Mutational analysis of a minibinder against a Rhodobacterales acetolactate synthase

The target is acetolactate synthase from Rhodobacterales, an enzyme family known for opening the biosynthesis of branched-chain amino acids; the chain used here may be only one domain of it. The binder is a 64-residue minibinder of two helices and four strands. No laboratory measurement stands behind this section: structures are predicted, and each effect is judged by a prediction model's own score for the interface.

Target sequence: MIYKTLAPITLALVATAATAQEVIVPSGIDVQLYDVILEPATQTARFRFHAPDIGGENGVSFAQAVPDIQYLCDEIVVPGLAENGWMGGDVVISLSANKVAFGVAHPETIQYFQPFSIQAGACMWEDF

Starting design: RKFLYDSPKLVIKIDKEDFEKAVDEVIEILDEKDIGFEKSIHEFDGKKKAIFELFDDDFIIIEA

Predicted structure:
């Protein structure tokens, strides 16, 4: 697709998730999807989750969030992309302690982002 | 087809004791140059990585 159409697809995903969608992840922290960005030129879908309990003195570390991030990709993101007819192969999952806009630098916000490739309906963890 | 993880990378390898200082220096440089970015800190298996994704799809990676 050479034309990027975010409004109808993004709105449908947001509408089914609602602004208060809670996702159950292995660690038990609160996780809420707050943004989806589709980038056809790179065949990349970005799923941005708010997770207020990551990082900090007593928060969930990246290592502890690894199963959560994998779970989100496999169980939430892949099915959601398939429902919307998205055939791209790359996913970026972000967990952010605060809701932040993509495209604006927020250096003080604790964030974990992780790329995956989708292979046979599953997310394969990619190194940077 | 382009993949995000195939984008150009600048990898900086440092000692763990200098990791936080190096992260702060990269933030200062990018801010001074008005270059937009997102930052992710990965600590796993005793290793530290700071991943800077620049909004032109370039990466800066600090490894300790």
């Amino acid at each position: 697709m050479i034309y990027k159409t975010l409004a109808p697809i993004t709105l449908a995903l947001v509408a089914t998730a609602a602004t208060a969608q809670e996702v159950i992840v292995p660690s038990g922290i609160d996780v809420q999807l707050y943004d989806v960005i589709l980038e056809p030129a790179t065949q990349t879908a970005r799923f941005r989750f708010h997770a207020p309990d990551i990082g900090g003195e007593n928060g969930v570390s990246f290592a502890q969030a690894v199963p959560d991030i994998q779970y989100l990709c496999d169980e939430i993101v892949v099915p959601g992309l398939a429902e919307n007819g998205w055939m791209g192969g790359d996913v970026v999952i972000s967990l952010s302690a605060n809701k932040v806009a993509f495209g604006v630098a927020h250096p003080e916000t604790i964030q974990y982002f992780q790329p995956f490739s989708i292979q046979a309906g599953a997310c394969m963890w990619e190194d940077f | 087809r382009k993949f995000l993880y195939d984008s150009p990378k600048l990898v900086i390898k440092i000692d763990k004791e200098d990791f936080e200082k190096a992260v702060d220096e990269v933030i200062e440089i990018l801010d001074e140059k008005d270059i937009g970015f997102e930052k992710s800190i990965h600590e796993f298996d005793g290793k530290k990585k700071a991943i800077f994704e620049l909004f032109d799809d370039d990466f800066i990676i600090i490894e300790a």

The target's site combines several surfaces. Strand residues R46 and R48 supply positive charge, and D90 supplies negative charge. Q111, Y112 and F113 form a strand with exposed backbone, the loop from A101 to T109 is largely nonpolar, and F62, A63 and F128 add a greasy patch. In the starting model, the binder's second strand, residues 37 to 44, runs through the middle of this site, with its first helix and third strand alongside.

1. The first mutant carries F37Y and F44L. In the starting design, F37 on strand 2 rests against target A105 and P107, while F44, further along the strand, covers A63. The mutant scores level with the working design, which stays unchanged. Y37 keeps A105, loses P107 and pairs backbone to backbone with G103; L44 still covers A63. Both mutations preserve largely nonpolar side chains, which may be why little changes.

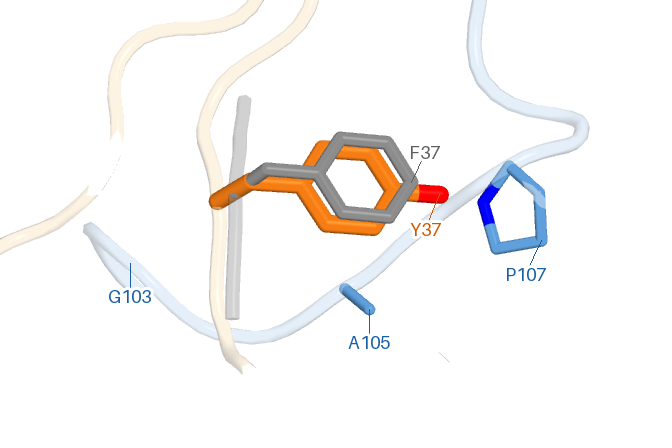
Close-up of F37Y with target residues G103, A105 and P107; the old side chain is gray, the new one orange and the target blue. Throughout, dashed lines are the polar contacts of just the one model drawn; the text goes by what most predictions agree on, which may be fewer bonds.

2. The second mutant combines F37Y with D58G. F37 again starts against A105 and P107, whereas D58, on strand 4, has no steady contact with the target. By the score the mutant is far inferior, and neither mutation is kept. The model no longer places the binder reliably, and the contacts do not explain why.

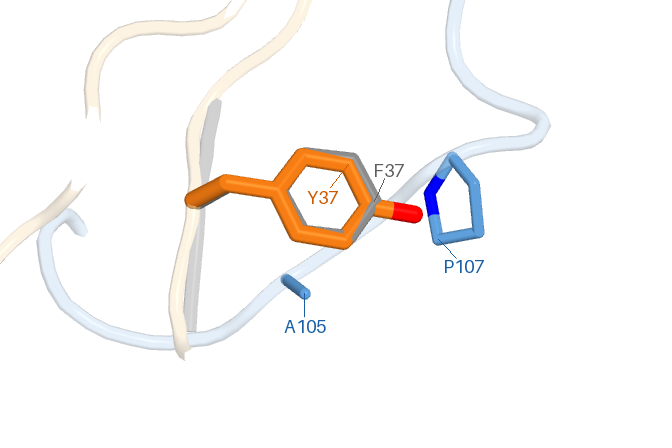
Close-up of F37Y, laid onto the earlier design's pose, with target residues A105 and P107.

3. Next come F37I and E38A, neighbors on strand 2. F37 touches A105 and P107; E38 forms a salt bridge with target R48 and lies against F102. This mutant ranks far lower, and the working design stands. No dependable pose emerges. Alanine cannot answer the charge of R48, a plausible contribution, though the pair leaves the two effects unseparated.

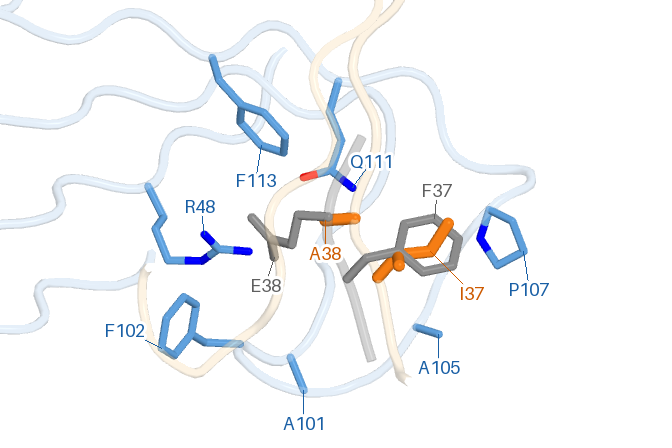
Close-up of F37I and E38A with target residues R48, A101, F102, A105, P107, Q111 and F113.

4. Three mutations enter together: I27F, H42R and D58G. I27, on helix 2, sits against P107. H42, on strand 2, contacts F62 and F128 and hydrogen-bonds to the backbone of F113. D58 has no steady contact. The mutant ranks higher, and all three mutations pass into the working design. F27 now reaches A105 as well as P107, and R42 keeps every contact of H42 while adding a hydrogen bond to Q114. The larger side chains plausibly help, but the gain belongs to the set. G58 still touches nothing steadily, and its presence here shows that it need not be ruinous.

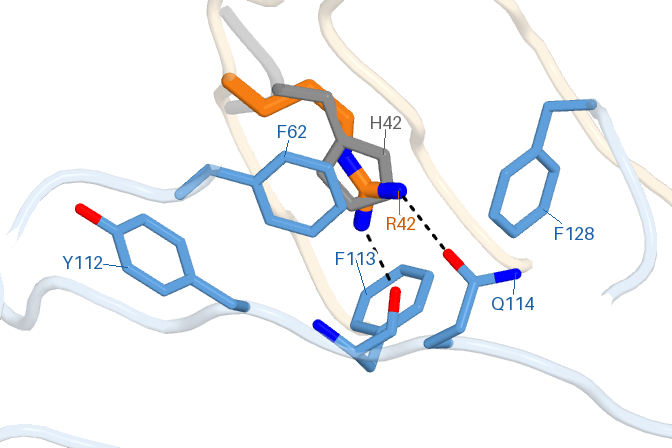
Close-up of H42R with target residues F62, Y112, F113, Q114 and F128.

5. The following mutant has R42N and I51L. R42 contacts F62 and F128 and hydrogen-bonds to Q114 and to the backbone of F113; I51, on strand 3, lies against F113 and F128. It is inferior by the score, and both mutations are discarded. L51 retains its neighbors, and N42 retains all but the bond to Q114. Asparagine's shorter side chain probably accounts for that missing bond, though not necessarily for the whole drop.

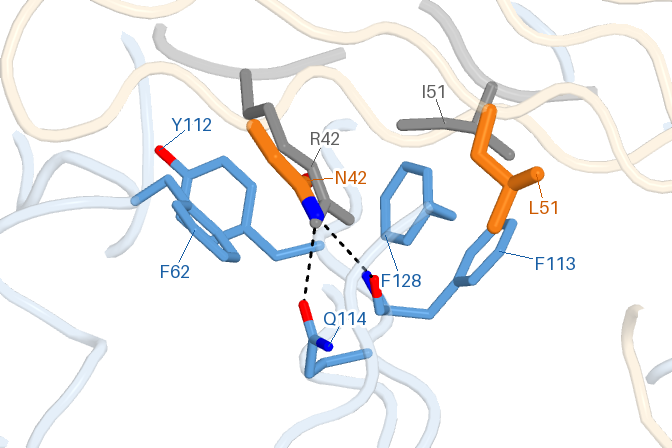
Close-up of R42N and I51L with target residues F62, Y112, F113, Q114 and F128.

6. A single mutation, E38K, follows. In the working design E38 bridges to R48, hydrogen-bonds to Q111 and to the backbone of G103, and leans on F102 and F113. The mutant ranks far lower, so E38 remains. The predicted complex loses its definition. Lysine would set a positive charge where R48 already provides one, and repulsion is the likely reason.

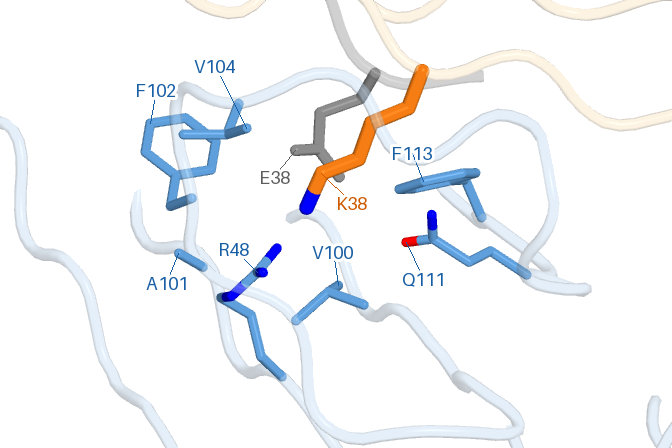
Close-up of E38K with target residues R48, V100, A101, F102, V104, Q111 and F113.

7. S40L and F55Y are paired in the next mutant. S40, mid-strand, hydrogen-bonds to the backbone of Q111 and F113 and touches the ring of F113; F55, in a loop, lies against F102. By the score this version is far inferior, and it is set aside. Again the pose is unreliable. Leucine's side chain cannot form the hydrogen bonds of serine, which may contribute, but F55Y is not excluded.

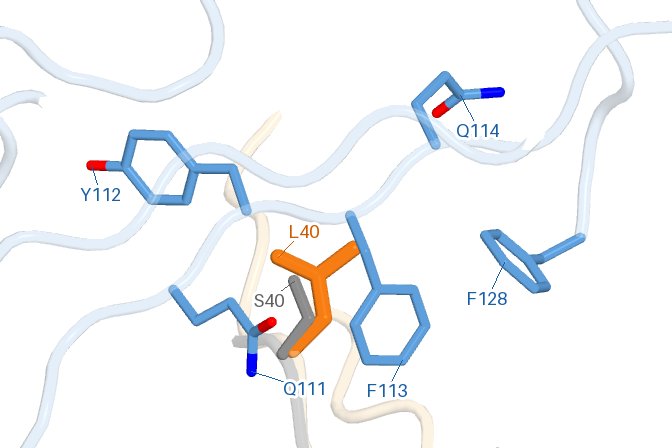
Close-up of S40L, laid onto the earlier design's pose, with target residues Q111, Y112, F113, Q114 and F128.

8. Here R1N, S40L and R42V are made together. R1 only grazes D90, S40 holds the backbone of Q111 and F113, and R42 contacts F62, F128, Q114 and the backbone of F113. The result ranks far lower, and nothing is carried forward. No trustworthy interface is predicted. Leucine and valine both remove side-chain hydrogen bonding, a probable cost that cannot be divided between them.

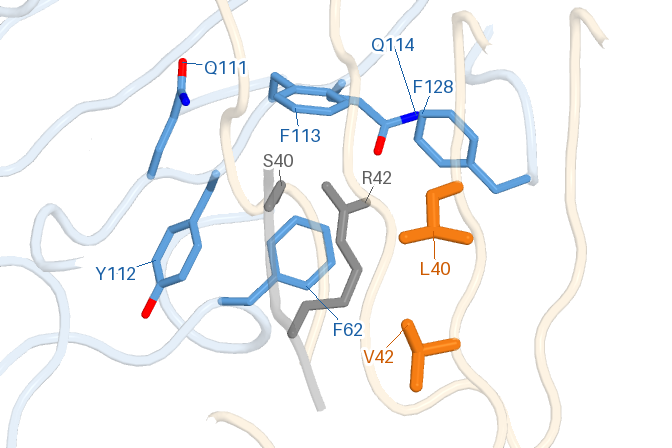
Close-up of S40L and R42V, laid onto the earlier design's pose, with target residues F62, Q111, Y112, F113, Q114 and F128.

9. The next mutant bears E38D and F59L. E38 has the contacts described for the sixth mutant, and F59, on strand 4, rests on F128. It ranks lower, and the working design is retained. D38 keeps the salt bridge with R48 but loses the hydrogen bond to Q111; L59 still meets F128. Aspartate has the right charge on a shorter side chain, which may explain the lost bond. Some helix 1 contacts also disappear, so the cause stays shared.

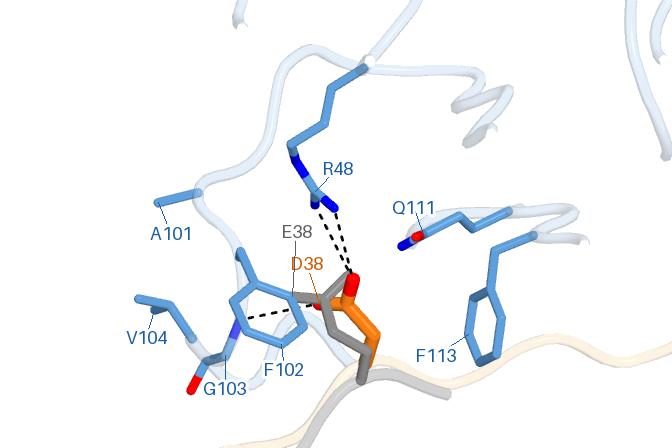
Close-up of E38D with target residues R48, A101, F102, G103, V104, Q111 and F113.

10. F3Y is made alone. F3, on helix 1, touches T44, D90, V92 and P115, and its backbone hydrogen-bonds to D90. The mutant is superior by the score, and Y3 joins the working design. Y3 keeps the backbone bond and the contacts with D90, V92 and P115 but drops T44. Since no new contact appears, the contacts do not account for the gain.

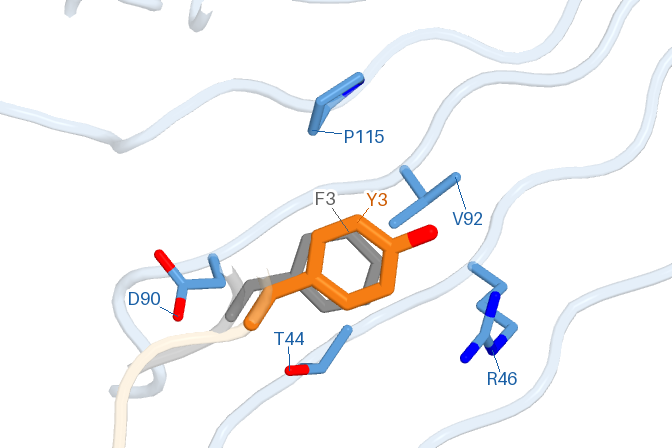
Close-up of F3Y with target residues T44, R46, D90, V92 and P115.

11. Position 38 is changed on its own once more, this time as E38F. E38 bridges to R48 and leans on F102. The mutant ranks far lower, and E38 stays. The model offers no reliable pose. Phenylalanine is nonpolar and leaves the charge of R48 unanswered, the likeliest reason.

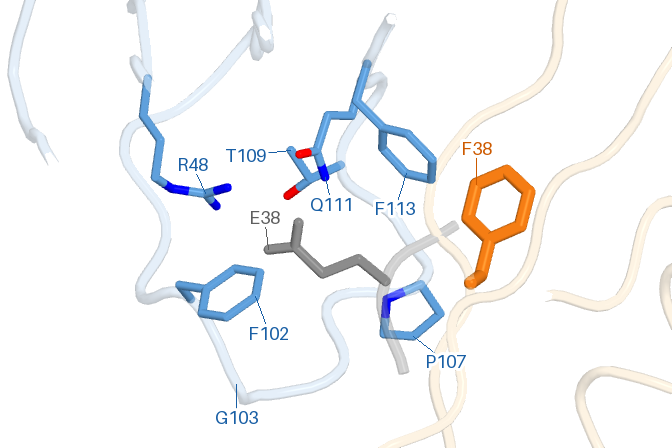
Close-up of E38F, laid onto the earlier design's pose, with target residues R48, F102, G103, P107, T109, Q111 and F113.

12. F37M is combined with S40R. F37 touches A105, and S40 hydrogen-bonds to the backbone of Q111 and F113 while resting on F113. Far inferior by the score, the mutant is dropped. Its placement is uncertain. Arginine can hydrogen-bond, so its much greater size is the more likely difficulty at position 40, although F37M may share the blame.

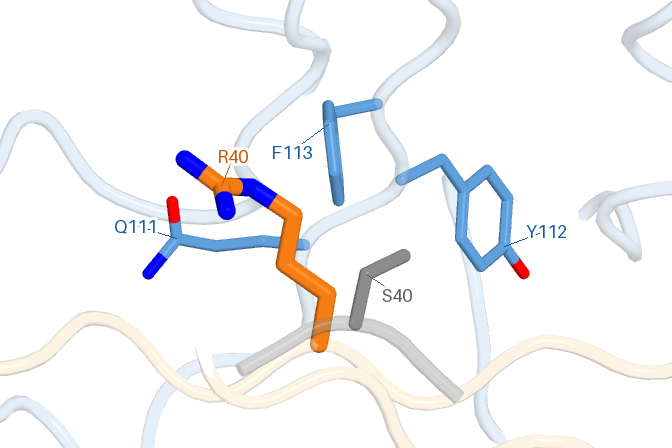
Close-up of S40R with target residues Q111, Y112 and F113.

13. F37Y returns, now with E63I. F37 touches A105, and E63, on strand 4, just grazes F128. This mutant ranks higher, and both mutations enter the working design. Y37 keeps A105 and pairs backbone to backbone with G103; I63 has no steady contact. Nearby, E38 regains Q111 and F113, while S40 loses the backbone of Q111. The improved contacts of E38 may matter, but the two mutations are not separated.

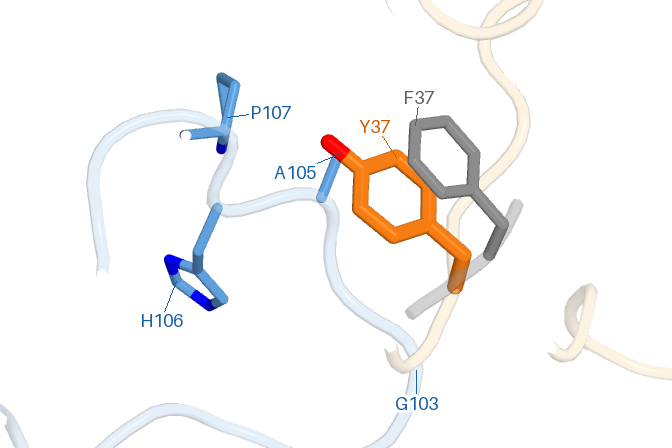
Close-up of F37Y with target residues G103, A105, H106 and P107.

14. K2R and S40K are introduced together. K2, on helix 1, has only marginal contact with D90; S40 lies against Y112 and F113 and hydrogen-bonds to the backbone of F113. The mutant ranks far lower, and both mutations are rejected. No firm pose results. K2R preserves charge at a marginal contact, so the bulk of lysine at position 40 is the stronger suspect, not a proven one.

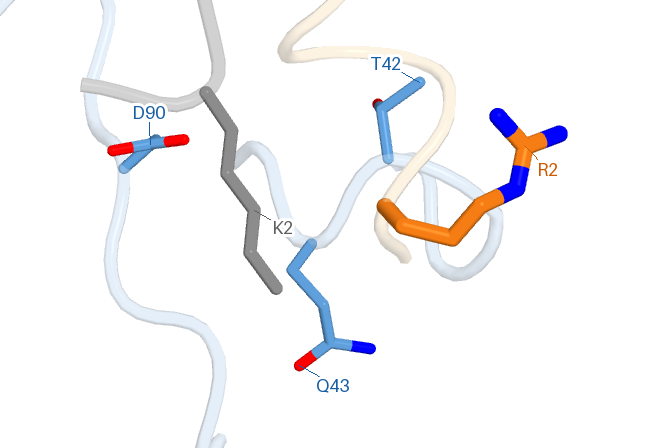
Close-up of K2R, laid onto the earlier design's pose, with target residues T42, Q43 and D90.

15. This mutant holds L4T, E38R and F55R. L4, on helix 1, covers P115, E126 and F128; E38 bridges to R48 and contacts F102, F113, Q111 and the backbone of G103; F55 lies on F102 and G103. By the score it is far inferior, and the working design is unchanged. The interface is not confidently modelled. Arginine at 38 would repel R48, a likely factor among three.

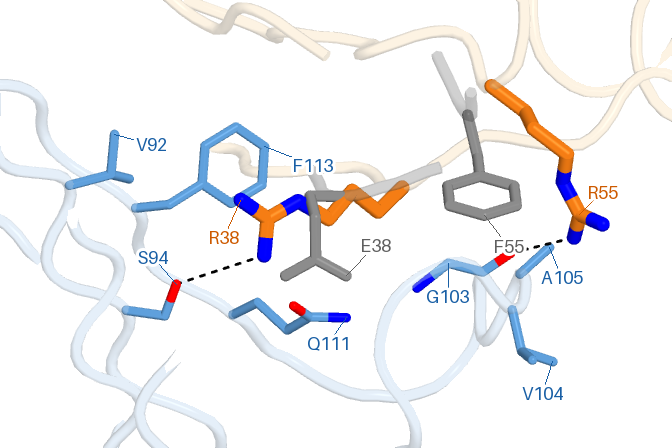
Close-up of E38R and F55R with target residues V92, S94, G103, V104, A105, Q111 and F113.

16. The last mutant combines R1I, L4K and K39L. R1 lightly touches D90, S117, Q119 and E126; L4 covers P115, E126 and F128; the side chain of K39 hydrogen-bonds to the backbone of H106 and T109, and its own backbone bonds to Q111. It ranks far lower, and none of the three is kept. K4 bridges to target E39 but sits near the like charge of R46, and L39 gains P107 while losing both side-chain bonds. Those two changes may both weigh against the predicted interface.

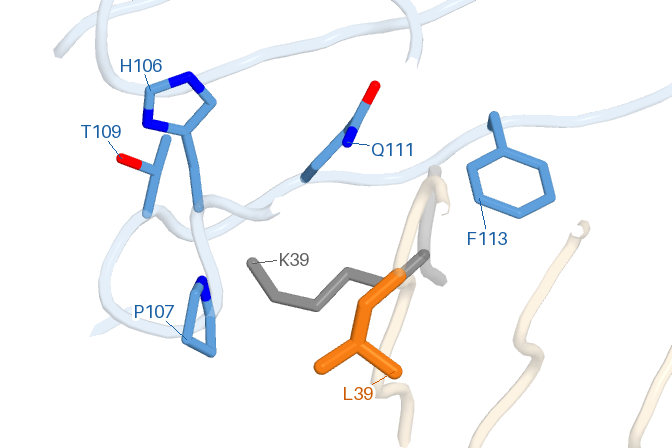
Close-up of K39L with target residues H106, P107, T109, Q111 and F113.

The best design overall is therefore the thirteenth mutant, which ranks far higher than the start and differs from it by F3Y, I27F, F37Y, H42R, D58G and E63I.

Final design: RKYLYDSPKLVIKIDKEDFEKAVDEVFEILDEKDIGYEKSIREFDGKKKAIFELFDDGFIIIIA

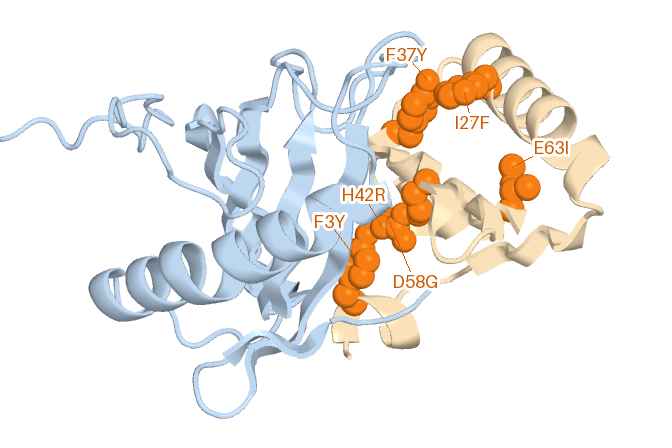
The whole final complex, with the target pale blue, the binder pale orange and the side chains that differ from the start as orange spheres.

What the predictions favor is a strand whose side chains each answer a different part of this target. Position 38 is the clearest case: it wants glutamate opposite R48. Lysine and phenylalanine each fail there alone, alanine and arginine fail in company, and even aspartate accompanies a lower rank. Position 40 appears to want small, polar serine against the backbone of Q111 and F113; leucine, arginine and lysine all rank far lower, though always beside other mutations. Position 42 suits a long side chain that can both hydrogen-bond and lie against F62 and F128. Arginine arrives with a gain, whereas asparagine and valine accompany losses.

Around this core the evidence is softer. Position 37 accepts tyrosine in two of three mutants, while isoleucine and methionine appear only in poor ones. Tyrosine at position 3 helps by itself, for reasons the contacts do not show, and phenylalanine at 27 belongs to a favorable set. Leucine at 4 and lysine at 39 are best left alone, since their replacements occur only in mutants that rank far lower. E53, which bridges to R46 in the final model, is never varied, but its charge suits that arginine. Above all, the predictions advise against positive charge facing R46 and R48, and against bulk at position 40.